The target is a lipoyl-binding domain-containing protein from Bacillaceae.

Target sequence: MLAEQVISPCHGEVKEVFVHNGDYIYEWETLFVIKGEETEAEVSIGISGNVKKLYIKKGDRVAPKMVLATLEDDMVISGSD

Starting design, an antibody Fv with each chain numbered sequentially from its first residue: VH: QVQLVQSGAEVKKPGSSVKVSCKASGGRFRLFTISWVRQAPGQGLEWMGWISSIRGLTNYAQKFQGRVIITADESSNTAYMELNSLKSEDTAVYYCAKVAGLIYDPSTGDANLEIAIWGQGTMVTVSS VL: DIVLTQTPLSLPVSLGDQASISCRSSQSLLNLFGDNYLHWYLQKPGQSPKLLIYKASNRASGVPDRFSGSGSGTDFTLKISRVEAEDLGVYFCSQGLHGGTITFGAGTKLELK

Computed backbone of the complex, before any changes:
Amino acid sequence: MLAEQVISPCHGEVKEVFVHNGDYIYEWETLFVIKGEETEAEVSIGISGNVKKLYIKKGDRVAPKMVLATLEDDMVISGSD
Amino acid sequence: QVQLVQSGAEVKKPGSSVKVSCKASGGRFRLFTISWVRQAPGQGLEWMGWISSIRGLTNYAQKFQGRVIITADESSNTAYMELNSLKSEDTAVYYCAKVAGLIYDPSTGDANLEIAIWGQGTMVTVSS
Amino acid sequence: DIVLTQTPLSLPVSLGDQASISCRSSQSLLNLFGDNYLHWYLQKPGQSPKLLIYKASNRASGVPDRFSGSGSGTDFTLKISRVEAEDLGVYFCSQGLHGGTITFGAGTKLELK
């Protein structure tokens, strides 16, 4: 199984974390909310699978393209049928 | 998988209203941003609006402002779109869709978003 | 008010052909963080649209690698390297950057000659 990376789309502070290590997630499900100075971003990824490693917690600072989590891709995906 | 299942086809008279439902399964509905898009027969896609329950926000396309009401009910995992004062040109297939990755900037009005998952569509026919 | 212009509106092909579809935006779709919020959808006959390409060049899960997206700013292209029967339908580009709104191109019908 390939590990897929969930990256931050923006600068900011982690406002919400909706997942834990080992959780199953659905494609495009909101995983995190990042609060910037003037923006608020919902972070998701277009695959389903289990959270392999979570690198952030509420209150952490993040930057664009920073890796926030890794996932183990699973066999159930089919382009969000 | 996230799935969106919409209510059945409707036939309406001009001047009436329609309310289309969109029931979600999979994922955490309270975190969804749901958009509504319509497609008249043989025509392209036309965005109507979206609702974000977690942000407490709705945003409507200007063309539909004042005629469309988009709501969500977390207890039933269902979003609704109501279109009032129907005209024959409102005959279309109406889709609900899950938006991914909303980034909202109130100072510029920009919102970075993509429609990732579509419901099956609901045909609404308005005939006099 | 963003305008997306797709060309061509109809694209007759033979199976196995390469196909190329253009989408031009009246305003830049590049956000502050270097992402282009231009997306591609395929609507097969009798079906709802499905996401093919998001943020200009990223294939959605399950989309074959014969589909590729390119471009930045205002000019974008979707290519299909070898058209298969399952690829027939209407292709829409969409913007999701400006004004908290979503705009669609008029669509390109990919059909057999």
């Amino acid at each position: 199984m390939l590990a897929e990376q969930v990256i931050s789309p923006c600068h900011g502070e982690v406002k919400e974390v909706f997942v834990h290590n080992g959780d199953y997630i659905y494609e495009w499900e909101t995983l995190f909310v990042i609060k910037g100075e003037e923006t608020e971003a919902e972070v998701s990824i277009g695959i389903s699978g289990n959270v392999k490693k979570l690198y952030i917690k509420k209150g952490d600072r993040v930057a664009p393209k920073m890796v926030l989590a890794t996932l183990e891709d699973d066999m159930v995906i089919s382009g969000s049928d | 998988q996230v799935q969106l299942v919409q209510s059945g086809a409707e036939v309406k008279k001009p001047g009436s209203s329609v309310k289309v439902s969109c029931k979600a399964s999979g994922g955490r509905f309270r975190l969804f941003t749901i958009s509504w898009v319509r497609q008249a027969p043989g025509q392209g896609l036309e965005w109507m609006g979206w609702i974000s329950s977690i942000r407490g926000l709705t945003n409507y396309a200007q063309k539909f402002q004042g005629r469309v009401i988009i709501t969500a009910d977390e207890s039933s995992n269902t979003a609704y779109m109501e279109l009032n004062s129907l005209k024959s040109e409102d005959t279309a297939v109406y889709y609900c869709a899950k938006v991914a990755g909303l980034i909202y900037d109130p100072s510029t009005g920009d919102a970075n978003l993509e429609i990732a998952i579509w419901g099956q569509g609901t045909m609404v026919t308005v005939s006099s | 008010d963003i305008v997306l212009t797709q060309t061509p509106l109809s694209l007759p092909v033979s199976l196995g052909d390469q196909a190329s579809i253009s989408c031009r935006s009246s305003q830049s779709l590049l956000n502050l963080f270097g992402d282009n919020y231009l997306h591609w959808y395929l609507q097969k006959p009798g079906q709802s649209p499905k996401l093919l390409i998001y943020k200009a060049s990223n294939r959605a899960s399950g989309v074959p690698d014969r589909f590729s997206g390119s471009g930045s700013g205002t000019d974008f292209t979707l290519k299909i390297s070898r058209v298969e029967a399952e690829d027939l339908g209407v292709y829409f580009c969409s913007q999701g950057l400006h004004g908290g709104t979503i705009t669609f191109g008029a669509g390109t019908k990919l059909e057999l000659k």

The outcomes below rest on computed estimates of the interface, not on measured affinities, and the structures are computed as well.

The first mutant carries two VL substitutions, F33V in CDR-L1 and Y54T in the framework. In the starting design, VL F33 packs against the target's P9, C10 and H11, while VL Y54 lies against the target's W28. The pair is predicted to diminish binding, so the starting design remains the working design. V33 only grazes P9, and T54 has no lasting contact with the target. New contacts from VH V2 to the target's E27, and from the backbone of VH R28 to E29, do not make up for this. The likely reason is the loss of two aromatic rings from a surface that includes a tryptophan and a proline, though the two substitutions are not separated here.

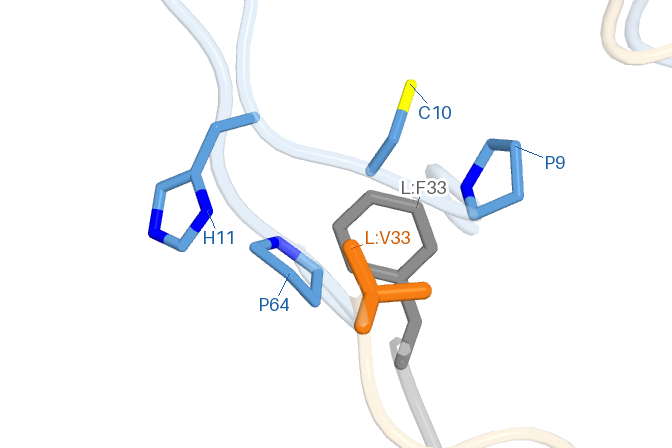
VL F33V, with the old side chain in gray, the new one in orange and the target's P9, C10, H11 and P64 in blue. Dashes in these pictures mark polar contacts in a single prediction; a bond that most other predictions lack is treated as absent in the text.

The next mutant changes three VH residues: R30W in CDR-H1, and G101H and I117F in CDR-H3. R30 has no steady partner on the target, G101 lightly touches the target's E42 and S44, and I117 packs on W28. Together these substitutions are computed to be unfavorable, and the working design stays as it was. The model does not settle on a reliable placement for any of the three new side chains, so their contacts cannot be read with confidence. All three are much larger than the residues they replace or differ in shape, and crowding is one possible explanation.

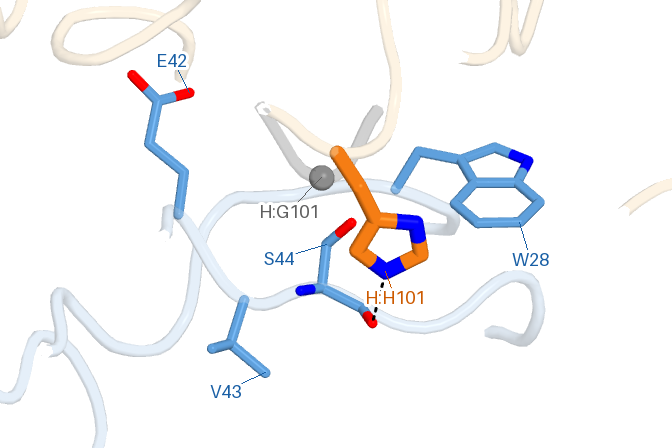
VH G101H, with the target's W28, E42, V43 and S44.

Two CDR-H3 substitutions follow, VH Y104F and VH E114Q. Y104 pairs with the target's E40 backbone to backbone, and E114 just reaches W28. Predicted binding is stronger, and this mutant becomes the working design. F104 keeps the same backbone pairing, as it can, since that bond does not involve the side chain. Q114 now packs on W28. An uncharged side chain may sit more comfortably than a glutamate against that aromatic ring, but the mutant does not show how much each substitution contributes.

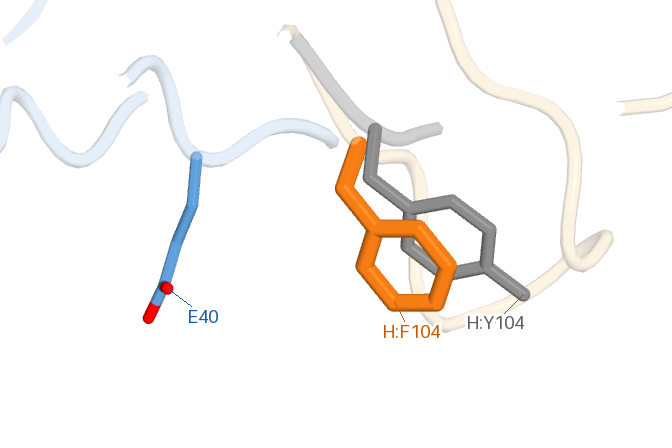
VH Y104F, with the target's E40.

The next mutant combines VH L31R in CDR-H1, VH G101L in CDR-H3 and VL F33W in CDR-L1. In the working design, VH L31 packs on the target's F18 and T30, VH G101 grazes E42 and S44, and VL F33 packs on C10. The combination is expected to reduce affinity by a wide margin and is not kept. R31 still packs on F18 and adds a backbone hydrogen bond to T30, L101 only brushes E42, and W33 touches both P9 and C10. The local contacts therefore look respectable, yet the antibody as a whole moves on the target. The added bulk may be what displaces it, but no single substitution can be blamed.

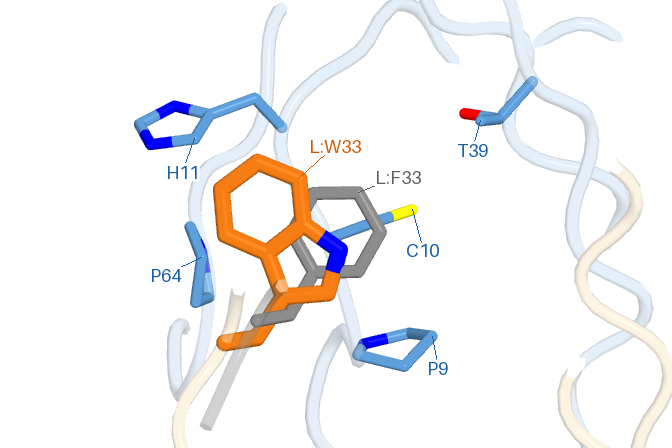
VL F33W, with the target's P9, C10, H11, T39 and P64.

Three more VH substitutions are then made together: S53L and L57I in CDR-H2, and A100G in CDR-H3. Neither S53 nor L57 has a steady contact with the target, while A100 packs on W28. The mutant is computed to be favorable and becomes the working design. L53 and I57 still make no steady contact, and G100 merely skims W28 and S44. The gains appear at neighboring VH positions: the backbone of L31 hydrogen-bonds to T30, I54 packs on F18, and the side chain of R55 hydrogen-bonds to the backbone of E40. These may account for the improvement, but which substitution brings them about is unclear.

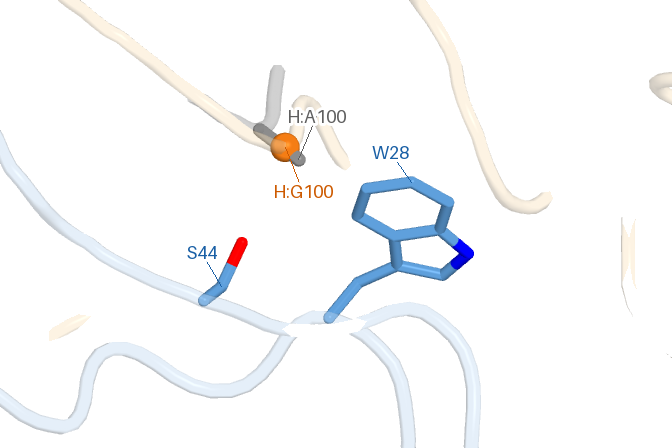
VH A100G, with the target's W28 and S44.

VH T58I is tried alone. T58 is in CDR-H2 and has no steady contact with the target. The substitution is predicted to be neutral, and the working design is unchanged. I58 finds no steady partner either, and the one difference nearby is that VL F33 no longer packs on P9. A position this far from direct contact would be expected to have little influence.

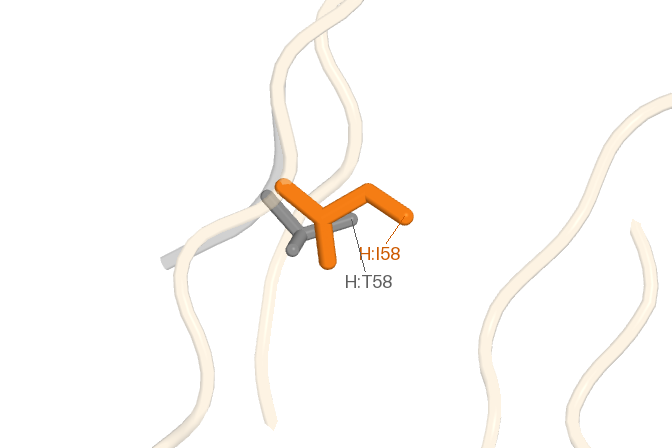
VH T58I, with no target residue close enough to be drawn.

Another single substitution, VH N112Q, falls in CDR-H3 at a position where the asparagine makes no steady contact with the target. It is predicted to be beneficial, and the mutant becomes the working design. Q112 does not touch the target steadily either. Some contacts even disappear: the backbone hydrogen bond from VH L31 to T30, and VH R55's hydrogen bond to the backbone of E40 and its packing on E42. The contacts do not explain the gain.

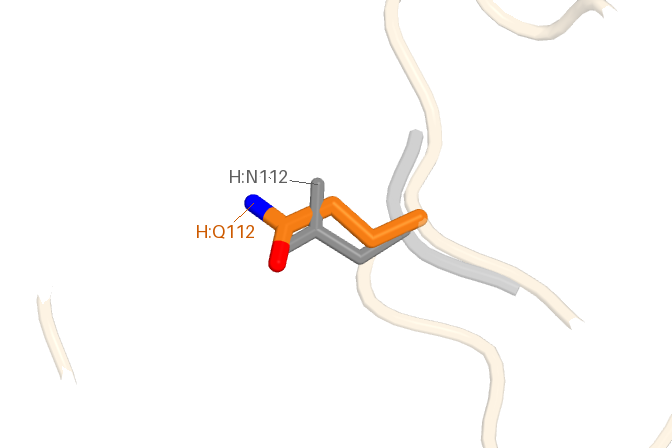
VH N112Q, with no target residue close enough to be drawn.

The next mutant rebuilds part of CDR-H1 with VH G26R, R28K and L31Q. G26 lightly touches the target's Y26. R28 hydrogen-bonds to the backbone of F18 and forms a salt bridge with E29, and L31 packs on F18 and T30. Predicted binding is weaker, and the working design is retained. R26 packs on Y26 and gains a salt bridge with D81. K28 keeps its bond to the backbone of F18 and still packs on E29, but the salt bridge is gone. Q31 holds on to F18 and loses T30. Replacing a greasy leucine with a polar glutamine beside F18 may contribute, though the three changes cannot be told apart.

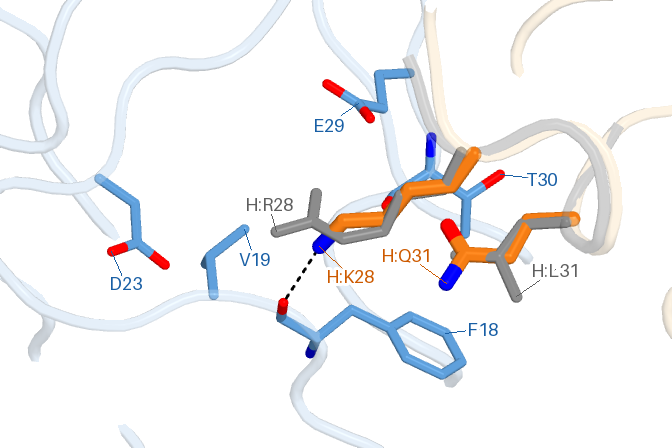
VH R28K and L31Q, with the target's F18, V19, D23, E29 and T30.

VL T101V is a lone substitution in CDR-L3, where T101 has no steady contact with the target. It makes essentially no difference to predicted binding, and the working design carries on without it. V101 is just as detached from the target, although VH I103 loses its packing on P9. Threonine and valine are close in size, which fits the small effect.

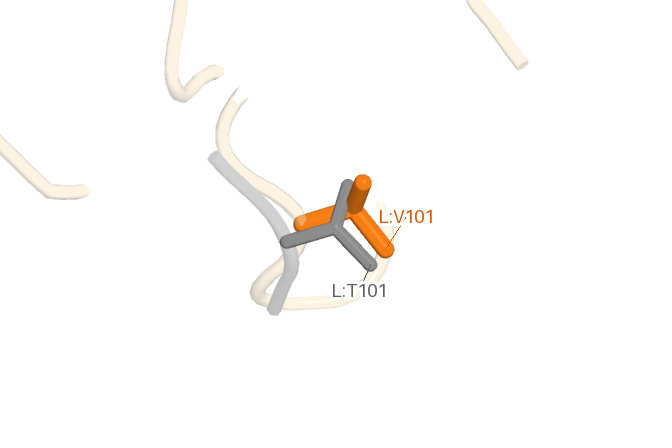
VL T101V, with no target residue close enough to be drawn.

The following mutant joins VH G26D in CDR-H1, VH L102F in CDR-H3 and VL Y54H in the framework. VH G26 grazes the target's Y26, VH L102 pairs with E42 through the backbone and also packs on it, and VL Y54 lies on W28. Taken together, the changes are computed to be neutral and are not adopted. D26 hydrogen-bonds to Y26 and packs on it, F102 keeps both contacts of the leucine, and H54 still packs on W28. Since histidine is also aromatic, it may stand in for tyrosine against W28, although effects within the trio could cancel.

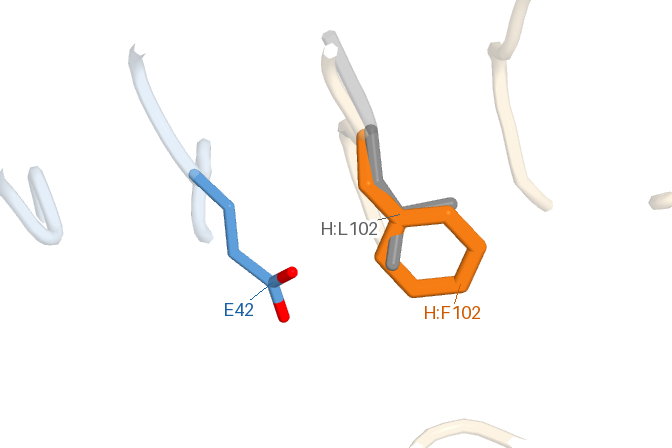
VH L102F, with the target's E42.

Next come VH G26S and T33D in CDR-H1 with VH S52P in CDR-H2. G26 lightly touches the target's Y26, while T33 and S52 each graze E42. The mutant is predicted to be strongly deleterious, and the working design stands. S26 packs on Y26 and VH I54 gains packing on E42, but P52 loses its touch on the target and D33 brings a negative charge close to E42. Repulsion between those two acids is a plausible reason, though the proline could also be at fault.

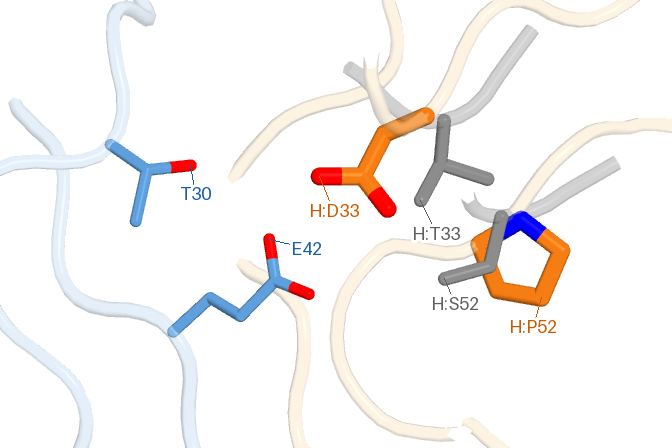
VH T33D and S52P, with the target's T30 and E42.

Three CDR-H3 positions change in the next mutant: VH I103Y, D105S and Q114I. I103 packs on the target's P9, T39 and A41, D105 sits near E38 with the same charge, and Q114 packs on W28. The combination is expected to reduce affinity, so the working design is kept. Y103 gives up P9 but packs on C10, T39 and A41 and hydrogen-bonds to T39. S105 hydrogen-bonds to the backbone of E38, and I114 still packs on W28. On paper these contacts look as good as before or better, so they do not explain the decline.

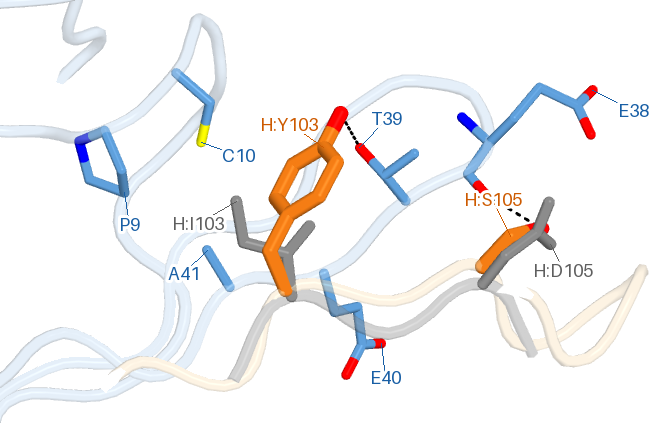
VH I103Y and D105S, with the target's P9, C10, E38, T39, E40 and A41.

VH S52I in CDR-H2 is then combined with VH L102W and F104L in CDR-H3. S52 grazes the target's E42, L102 pairs with E42 and packs on it, and F104 pairs with E40 through the backbone. Predicted binding is about the same, and the working design is not replaced. W102 spreads over E40, A41 and E42 while keeping its backbone pairing, L104 keeps its own, and I52 has no steady contact. Elsewhere, VH R28 loses both its hydrogen bond to F18 and its salt bridge with E29. The wider reach of the large tryptophan may be offset by that loss.

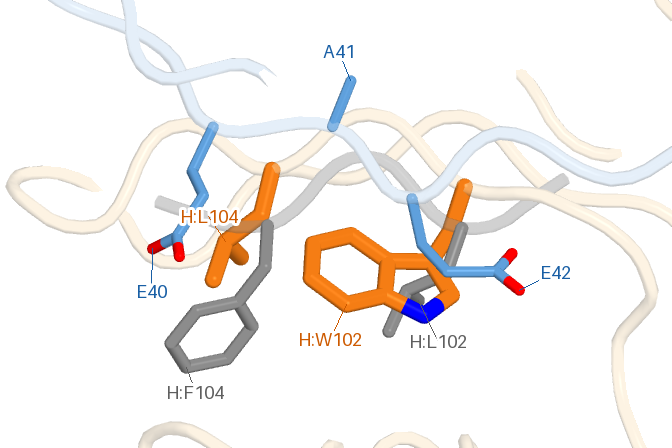
VH L102W and F104L, with the target's E40, A41 and E42.

VH R55L, in CDR-H2, is made by itself. R55 forms salt bridges with the target's E40 and E42. The substitution is computed to be unfavorable, and the working design keeps its arginine. L55 can only pack on E40. VH T33 and S52 pick up hydrogen bonds to E42, and the backbone of VH L31 bonds to T30, but these do not compensate. The loss of a positive charge facing two glutamates is the probable cause.

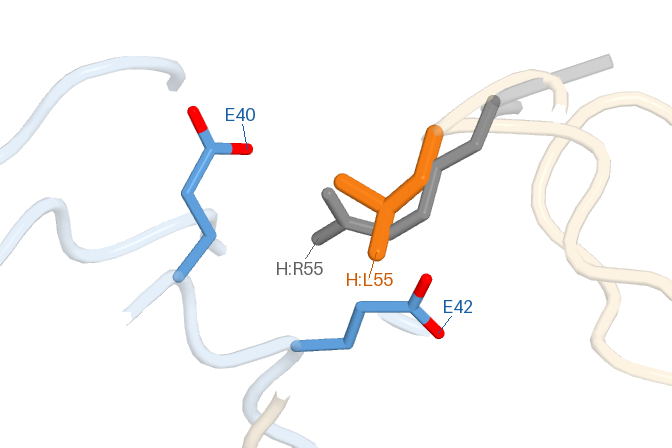
VH R55L, with the target's E40 and E42.

The next mutant pairs VH I103N with VH F104R, both in CDR-H3. I103 packs on the target's P9, T39 and A41, and F104 pairs with E40 through the backbone. Predicted binding is much weaker, and the working design is left as it was. N103 keeps only A41 and hydrogen-bonds to the backbone of E42. R104 retains the backbone pairing and adds a salt bridge with E40. Even so, VH L102 stops packing on E42 and VH I117 comes off W28. Putting a polar asparagine where a hydrophobic residue had packed may be part of the problem.

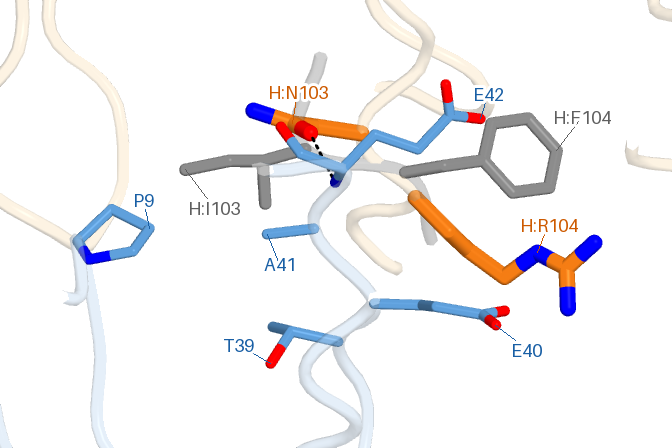
VH I103N and F104R, with the target's P9, T39, E40, A41 and E42.

The overall best is therefore the design completed by VH N112Q. It differs from the start by VH S53L, L57I, A100G, Y104F, N112Q and E114Q, and its predicted binding is far stronger than that of the starting design.

Final design: VH: QVQLVQSGAEVKKPGSSVKVSCKASGGRFRLFTISWVRQAPGQGLEWMGWISLIRGITNYAQKFQGRVIITADESSNTAYMELNSLKSEDTAVYYCAKVGGLIFDPSTGDAQLQIAIWGQGTMVTVSS VL: DIVLTQTPLSLPVSLGDQASISCRSSQSLLNLFGDNYLHWYLQKPGQSPKLLIYKASNRASGVPDRFSGSGSGTDFTLKISRVEAEDLGVYFCSQGLHGGTITFGAGTKLELK

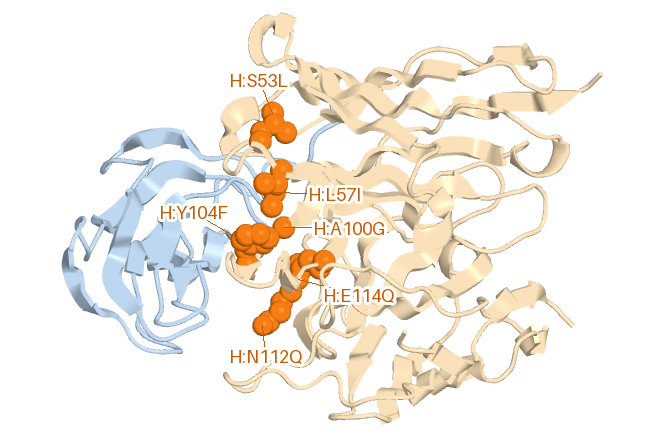
The whole final complex, with the target in pale blue, the binder in pale orange and the side chains that differ from the start as orange spheres.

For this target, the predictions favor a binder that covers W28 with uncharged and largely hydrophobic or aromatic side chains. In the final design these are VH Q114, A116 and I117 with VL L51 and Y54. Histidine at VL 54 is tolerated within a neutral mutant, whereas threonine appears in a weaker one. Phenylalanine suits VL 33, beside P9, C10 and H11. Smaller valine and larger tryptophan both occur in weaker mutants, always with other changes.

The acidic patch at E40 and E42 calls for a positive charge at VH 55, the clearest lesson here because R55L is tested alone. More positive charge is not automatically better, since F104R belongs to a much weaker mutant despite its new salt bridge. An acid at VH 33, near E42, is best avoided. Arginine at VH 28 serves F18 and E29, and leucine at VH 31 serves F18 and T30; their replacements appear only in weaker combinations.

In CDR-H3, VH 102 and 104 pair with the target through their backbones, so their side chains have some freedom: phenylalanine and tryptophan at 102, and leucine at 104, all occur in neutral mutants. Isoleucine is the safer choice at VH 103, as tyrosine and asparagine both come with losses. Finally, VH N112Q improves predicted binding without touching the target, so positions outside the contact surface deserve testing too, even when the reason for a gain stays unknown.